# Mutations at an antibody interface with a 4Fe-4S ferredoxin

A loop lysine, set immediately after an aspartate, marked the site studied on this 4Fe-4S ferredoxin from Bacillales. The site also included two further lysines, two tyrosines and several aliphatic residues. The binder was an antibody Fv.

Target sequence: MSNLSTKLVPQRAEASIIIDRDKCIGCNICVQVCPMGILALDKDKKAYMKYDECWYCTPCQTDCPVDAVTVNLPYLVR

Starting design: VH: EVKLEESGGGLVQPGGSMKLSCAASGFPFGNDLMDWVRQSPEKGLEWVAEINGPDYDGATNYAESVKGRFTISRDDSRSVVYLQMNNLKPEDTGIYYCTGDNYNYWGQGTTLTVSS VL: DIVLTQSPASLAVSLGQRATISCRASESLESYGVYFLNWFQQKAGQPPKFLIYAASRLASGVPARFSGSGSGTDFSLIIHPVEEDDTAVYFCQQDLKDPETFGGGTKLEIK

Backbone model:
């Protein structure tokens, strides 16, 4: 009963890319480096995942200057 | 392949109204933040309005020069963004571009002329 | 609103030479060590095209002969070597503070 999803997350806490909104500065870097084009900035200049077609390549995580982006690897590959 | 196509521009007298449309294809339109940007020879490029996707309650924002006169809206089932422009002024004259993905996608523009 | 002032308004450069276009902001575009300054290219009859983001990072598909530099309030777009296809108007744009604003543009012609 604790497995509730919200409208503000594309899926439950298992979304492929997690954005820490408190850290995000809206620099557009993660949006531009994503080869799949799945990230964008919202009205508050915070990055979010438009749709979950992530290939887990991680330049969005690596290039984030404030470490706001986490690529959430599937459990079986940890 | 992403495509944005604006329509609805034309000649209108000061004080008149016009509605622009922007049809999107080649991507799931659902949650994208969309913008209108206009261009004139005298003022160059000028951001006009933005609208968020439904996961952000379709929140809107407007440039001060158009606030109260322009209304941005979206129909996600048809993948279209609209710009309703009321009480038009000569300074609103220009090419209106629909843009998305933080300016990565631009349409070809539609021309609005506000002249007596 | 942050005002962006570009110079020169136009320039003509010989094929193969260097073009330098300046953009000056009315206030600093720096936040957390990142410069919120973008460059766009607009060819005649076309919409703007994203060229450089974060002052110095090339957008996808942009040739390495384009580069961006600068910090704080003073930024440059550099094209070297200039090719005929580079005939266009170039705009800087800031995305640090709302409203997002654009420079007045610089027209580049190839001699």
């Amino acid at each position: 009963m604790s497995n509730l999803s919200t409208k503000l997350v594309p899926q439950r806490a298992e979304a492929s890319i997690i954005i820490d909104r408190d850290k995000c500065i809206g620099c557009n870097i993660c949006v531009q480096v994503c080869p799949m084009g799945i990230l964008a900035l919202d009205k508050d200049k915070k990055a979010y995942m438009k749709y979950d077609e992530c290939w887990y390549c991680t330049p969005c995580q690596t290039d984030c200057p404030v470490d706001a982006v986490t690529v959430n690897l599937p459990y079986l590959v940890r | 392949e992403v495509k944005l196509e604006e329509s609805g521009g034309g000649l209108v007298q000061p004080g008149g109204s016009m509605k622009l449309s922007c049809a999107a294809s080649g991507f799931p339109f659902g949650n994208d933040l969309m913008d209108w940007v206009r261009q004139s020879p005298e003022k160059g490029l000028e951001w006009v309005a933005e609208i968020n996707g439904p996961d952000y309650d379709g929140a809107t924002n407007y440039a001060e020069s158009v606030k109260g006169r322009f209304t941005i809206s979206r129909d996600d089932s048809r993948s279209v963004v609209y710009l309703q422009m009321n009480n038009l002024k000569p300074e609103d004259t220009g090419i209106y571009y629909c843009t998305g993905d933080n300016y990565n996608y631009w349409g070809q523009g539609t021309t609005l002329t506000v002249s007596s | 609103d942050i005002v962006l002032t570009q110079s020169p308004a136009s320039l003509a450069v010989s094929l193969g030479q260097r073009a330098t276009i300046s953009c000056r902001a009315s206030e600093s575009l720096e936040s957390y060590g990142v410069y919120f300054l973008n460059w766009f290219q607009q060819k005649a009859g076309q919409p703007p095209k994203f060229l450089i983001y974060a002052a110095s990072r090339l957008a996808s598909g942009v040739p390495a002969r384009f580069s961006g530099s600068g910090s704080g309030t003073d930024f440059s777009l550099i094209i070297h070597p200039v090719e005929e296809d580079d005939t266009a108007v170039y705009f800087c744009q800031q995305d640090l503070k709302d409203p997002e604003t654009f420079g007045g543009g610089t027209k580049l012609e190839i001699k």

All structures and outcomes here came from prediction, and no affinity was measured. Numbering is sequential along each chain, not by an antibody scheme. Binder residues are labelled heavy or light, and unlabelled residues belong to the target. Each candidate was built on and compared with the current lead, initially the starting design.

## Heavy N52Q and heavy N102S

Both mutations replaced asparagines hydrogen-bonded to the target backbone, heavy N52 at K43 and heavy N102 at L41. Predicted binding was essentially unchanged, and neither was kept. The glutamine lay against D42 and K43, while the serine bonded to N28, perhaps offsetting the lost bonds.

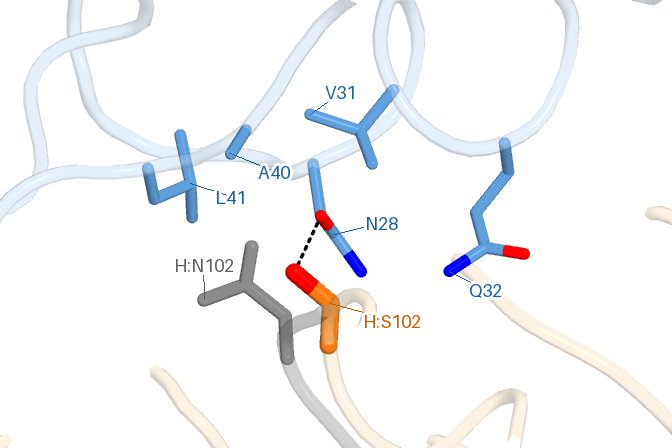
Heavy N102S near N28 and L41, with the old side chain gray, the new one orange and target residues blue. Only one of the repeated predictions is pictured each time, with dashes for its possible hydrogen bonds; some don't hold up in repeat predictions, and the text doesn't count them.

## Heavy N31K, heavy N104F and light Y53F

Heavy N31 had made a backbone hydrogen bond to Y48, heavy N104 had bonded to Q32, and the framework residue light Y53 had covered I29 and Q32. The calculation disfavored the candidate. No reliable pose emerged, so contacts could not explain why.

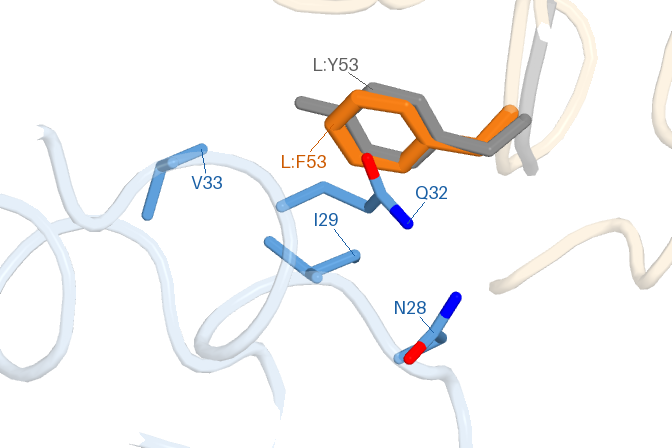
Light Y53F beside I29 and Q32.

## Heavy G53L and heavy Y56R

In CDR-H2, heavy G53 had lacked any consistent contact, while heavy Y56 had rested on D42 and Y48. The pair was predicted to improve binding and entered the current lead. The leucine reached Y48, and the arginine kept the tyrosine's contacts while forming a salt bridge with D42. Added packing and charge pairing probably outweighed the arginine's proximity to the positive R21.

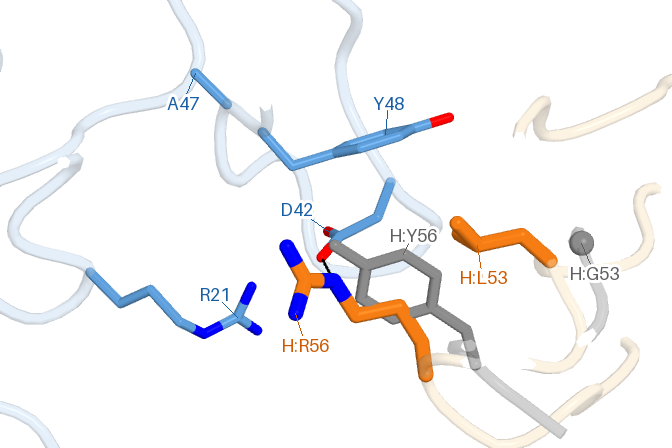
Heavy Y56R and heavy G53L with R21, D42 and Y48.

## Heavy D101P and light D95E

Heavy D101 in CDR-H3 had formed a salt bridge with K50, and light D95 had grazed N28 and K45. The calculation showed no clear preference, so the current lead stood. Proline met A40 and the glutamate remained peripheral, suggesting that nonpolar contact could compensate for the bridge here.

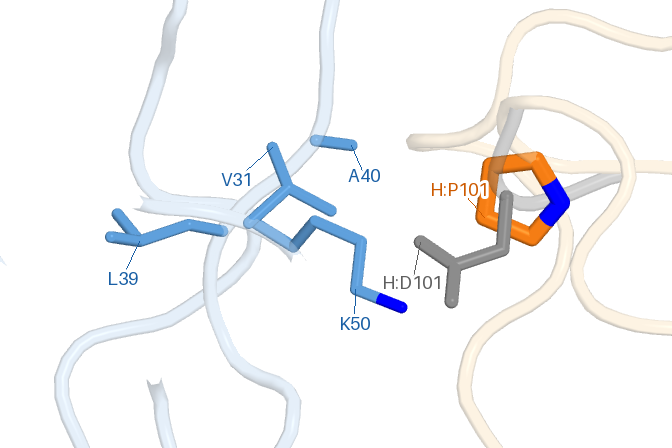
Heavy D101P near A40 and K50.

## Heavy N102L and light Y53T

These mutations replaced the asparagine bonded to the L41 backbone and the ring covering I29 and Q32. They were predicted to impair binding. Leucine touched L41 and K45 without a hydrogen bond, and the shorter threonine retained only Q32. Either loss could have contributed.

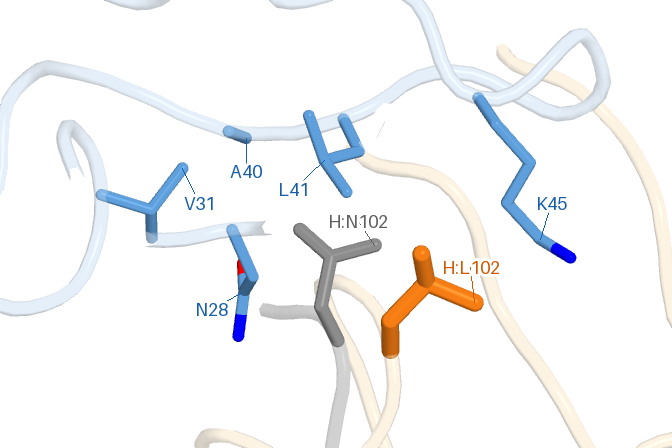
Heavy N102L with L41 and K45.

## Heavy N102A and light D98P

Heavy N102 had engaged L41, while light D98 in CDR-L3 had paired with K45. This candidate was disfavored by the calculation. Alanine only brushed N28 and proline found no lasting partner, so two polar interactions apparently went uncompensated.

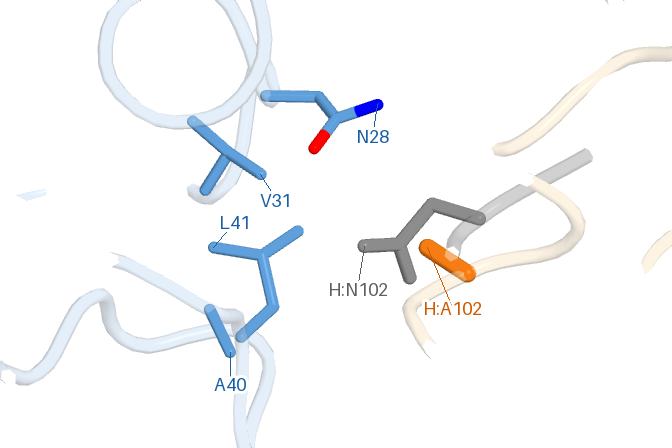
Heavy N102A near N28 and L41.

## Heavy N102D and light Y53P

The hydrogen-bond partner of L41 became acidic, and the tyrosine over I29 and Q32 became proline. Predicted binding fell sharply, and the complex could not be modelled with confidence. Proline may have distorted the framework, but no contacts were available to support this.

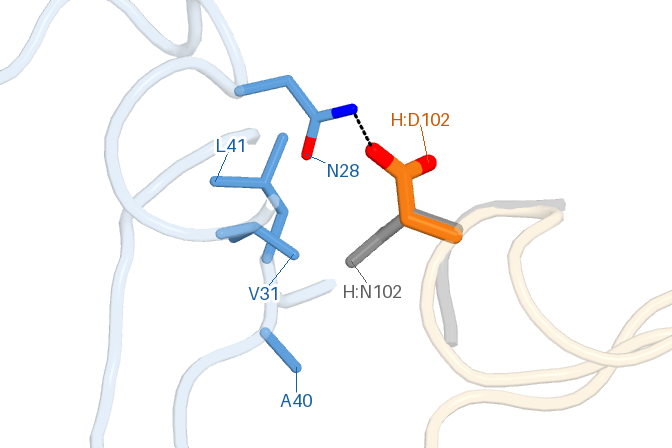
Heavy N102D beside N28, A40 and L41.

## Heavy L33Y, heavy N52D and light V34I

Heavy L33 had touched D42 and K43, heavy N52 had bonded to the K43 backbone, and light V34 had met P65. Together the mutations were predicted to impair binding. All three positions kept their packing; the tyrosine added a backbone hydrogen bond to Y48, while the aspartate lacked the one to K43. This exchange did not clearly explain the decline.

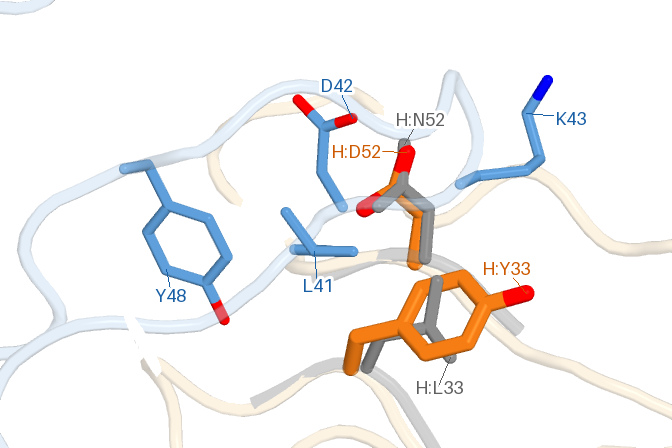
Heavy L33Y and heavy N52D with D42, K43 and Y48.

## Heavy N104L and light Y53M

Both original residues had engaged Q32, the tyrosine also covering I29. The calculation disfavored their replacement. Leucine lost contact, although methionine lay along N28, I29 and Q32. Nearby, light R57 lost its salt bridge with D63, so rearrangement around CDR-L2 may have been costly.

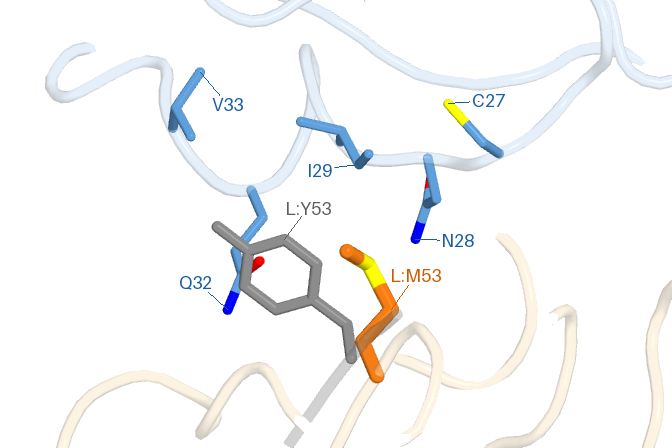
Light Y53M alongside N28, I29 and Q32.

## Heavy N52D, light A59I and light E100D

Heavy N52 had bonded to the K43 backbone, light A59 had lacked a stable partner, and light E100 had paired with K45. The candidate was favored by the calculation and became the current lead. The aspartates preserved the hydrogen bond and salt bridge, while isoleucine reached Q32. Extra packing and negative charge near K43 plausibly helped, although heavy N52D had also appeared in a disfavored combination.

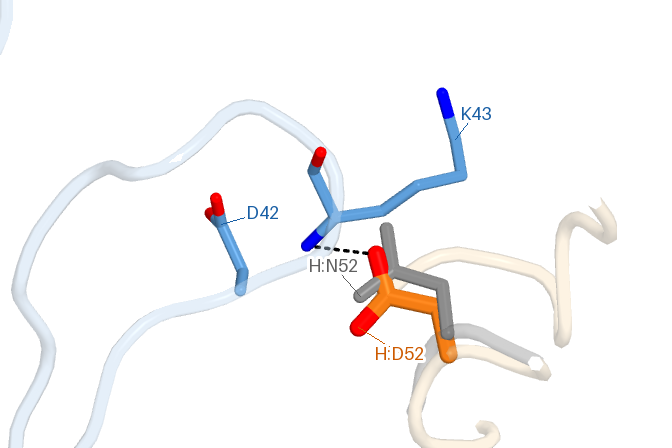
Heavy N52D beside D42 and K43.

## Heavy N31D, light R57F and light D100S

Heavy N31 had hydrogen-bonded to Y48 and K50, light R57 had touched I29 and paired with D63, and light D100 had paired with K45. The mutations were predicted to impair binding severely. Of these contacts only the Y48 bond survived, and the bridges from heavy D101 to K50 and light D98 to K45 also disappeared. Such widespread loss of charge pairing was the likely cause.

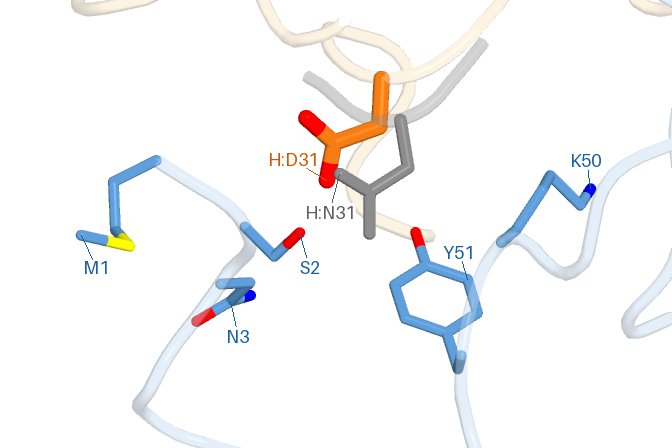
Heavy N31D near K50 and Y51.

## Heavy E50L, heavy D52K and heavy D101S

Three acids were replaced, the first two having contacted K43 and the third K50. The calculation disfavored the result. Leucine stayed against K43, the new lysine shifted to D42 and Y48, and serine hydrogen-bonded to K50, while heavy R56 lost its D42 bridge. A more positive binder surface probably suited this lysine-rich region poorly.

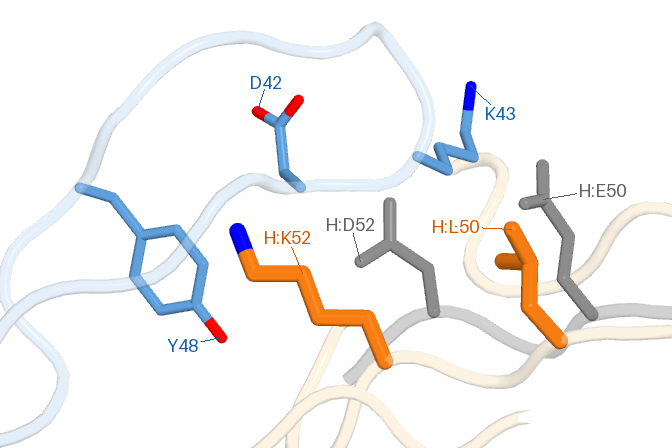
Heavy D52K and heavy E50L with D42, K43 and Y48.

## Heavy L53E, heavy N104L and light D98Y

Heavy L53 had rested on Y48, heavy N104 had bonded to Q32, and light D98 had paired with K45. Predicted binding stayed about level, and the current lead was retained. Glutamate kept the Y48 contact and added a hydrogen bond to it, while the other two positions disengaged. Their interactions were apparently dispensable or compensated.

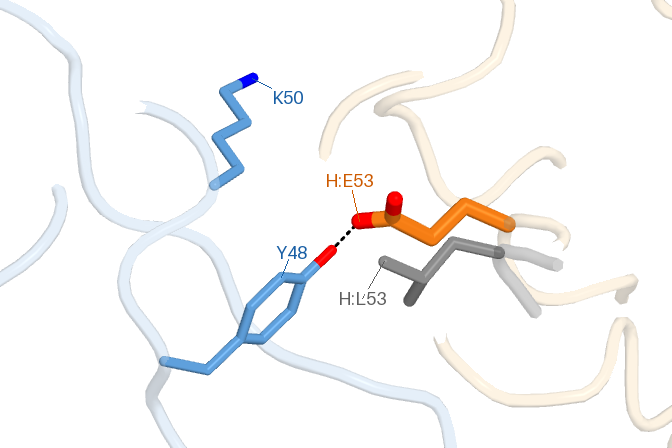
Heavy L53E near Y48 and K50.

## Heavy L33I and light Y53E

Heavy L33 had lain against D42 and K43, and light Y53 against I29 and Q32. The candidate was strongly disfavored by the calculation and yielded no dependable pose. A carboxylate beside the nonpolar I29 was one possible, unconfirmed explanation.

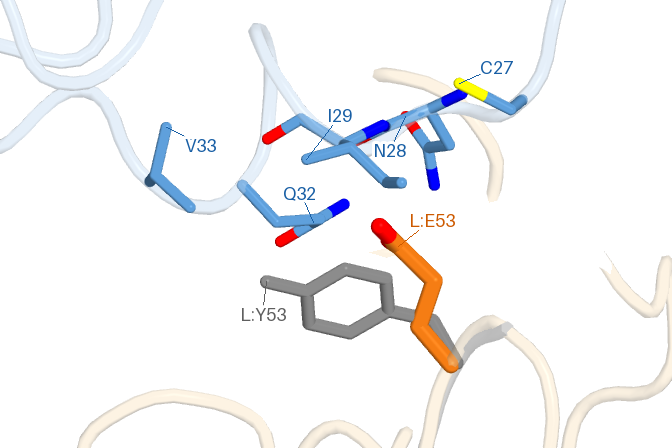
Light Y53E near I29 and Q32, with the variant superimposed on the earlier design's pose.

## Heavy R56G, light R57L and light D98S

The original residues had formed salt bridges with D42, D63 and K45, respectively. Replacing them was predicted to impair binding. Glycine and serine made no persistent contacts, and leucine kept only the packing against I29. Losing three bridges together probably accounted for the decline.

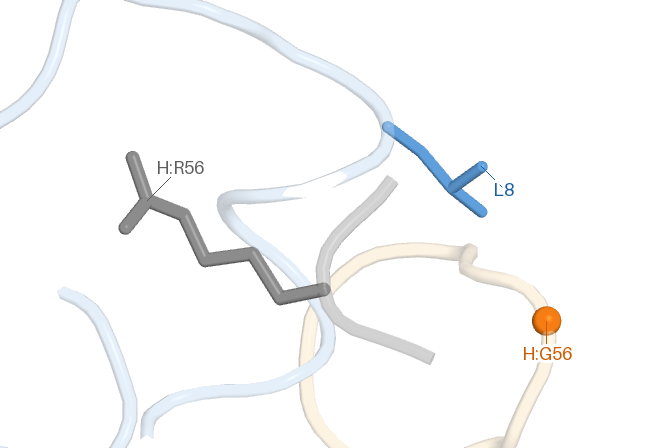
Heavy R56G with target L8, the old binder superimposed on the new pose.

## Heavy D32P and heavy E50T

Heavy D32 in CDR-H1 had paired with K50, and heavy E50 had touched K43. The calculation favored this candidate, which became the current lead. Threonine still met K43, whereas proline had no consistent contact. Heavy F29 now lay against I38, K50 and Y51, as heavy P28 lost its Y51 contact and heavy N31 its hydrogen bonds. Proline may have reshaped the loop to present the phenylalanine, although neither mutation was tested alone.

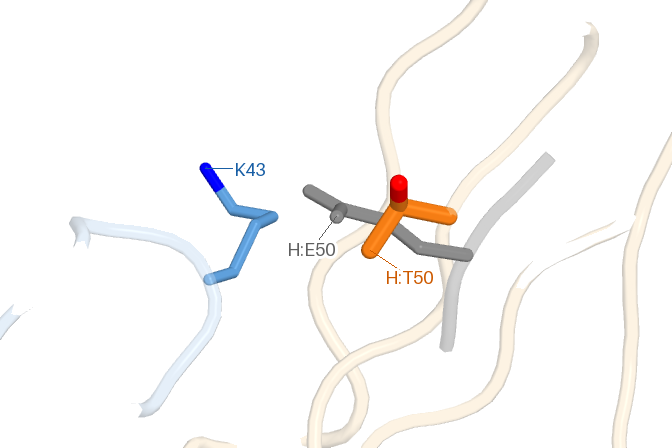
Heavy E50T beside K43.

## Heavy D101M, light S31R and light I59Y

Heavy D101 had paired with K50, light S31 had skimmed I25, and light I59 had met Q32. A large loss of binding was predicted. The light-chain positions kept similar contacts, but methionine touched K50 without balancing its charge, and heavy F29 lost contact with that lysine. With heavy D32 already gone, removing the remaining acidic partner of K50 may have been especially costly.

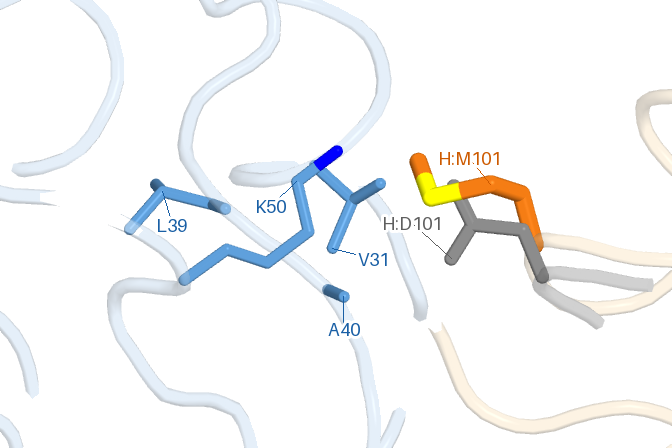
Heavy D101M near A40 and K50.

## Heavy L53F, heavy D101F and light D100E

Heavy L53 had contacted D42 and Y48, while heavy D101 and light D100 had paired with K50 and K45. The calculation strongly disfavored the combination. Heavy F53 extended to A40 and K50, heavy F101 met G37, and light E100 kept its bridge. K50 again lost both its salt bridge and heavy F29, which added aromatic contact apparently could not offset.

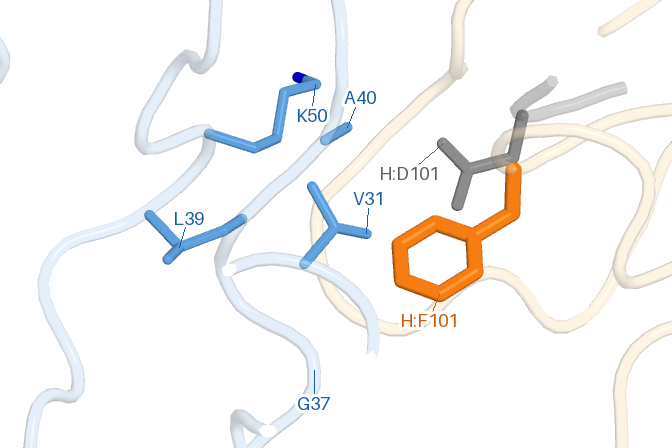
Heavy D101F with G37, A40 and K50.

## The final design and the preferences of the site

The best design carried heavy D32P, heavy E50T, heavy N52D, heavy G53L, heavy Y56R, light A59I and light E100D. The calculation favored it over the start by a large margin, and its interface was predicted with moderate confidence.

Final design: VH: EVKLEESGGGLVQPGGSMKLSCAASGFPFGNPLMDWVRQSPEKGLEWVATIDLPDRDGATNYAESVKGRFTISRDDSRSVVYLQMNNLKPEDTGIYYCTGDNYNYWGQGTTLTVSS VL: DIVLTQSPASLAVSLGQRATISCRASESLESYGVYFLNWFQQKAGQPPKFLIYAASRLISGVPARFSGSGSGTDFSLIIHPVEEDDTAVYFCQQDLKDPDTFGGGTKLEIK

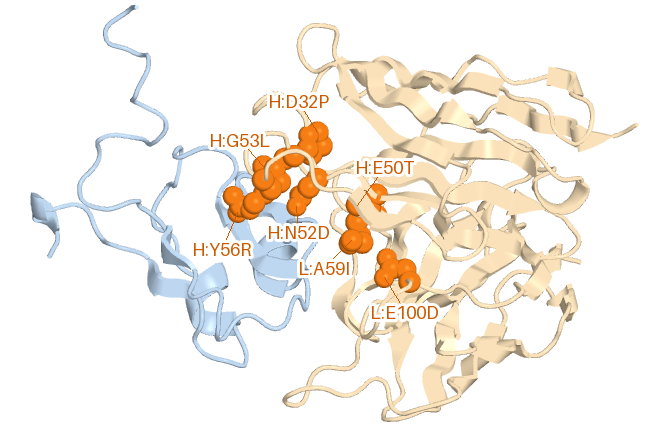
The final complex, with the target pale blue, the binder pale orange and side chains differing from the start as orange spheres.

Because mutations always came in groups, preferences at single positions remained inferences. The predictions favored complementary charges: heavy D101 at K50, light D98 and light D100 at K45, heavy D52 near K43, heavy R56 at D42 and light R57 at D63. Around these they favored nonpolar packing, with heavy L53 on Y48, heavy F29 on I38 and Y51, and light I59 on Q32. The aromatic light Y32 and light F36 covered I25 but were never varied.

The predictions also favored keeping tyrosine at light 53, since every candidate replacing it fared worse, and a small, neutral hydrogen-bonding residue at heavy 102. Some polar contacts, including those of heavy N104 and light D98, could be traded away without a net penalty. The changes to avoid, by these calculations, were removing several salt bridges together, making the surface facing K43 more positive, and leaving K50 without an acidic partner.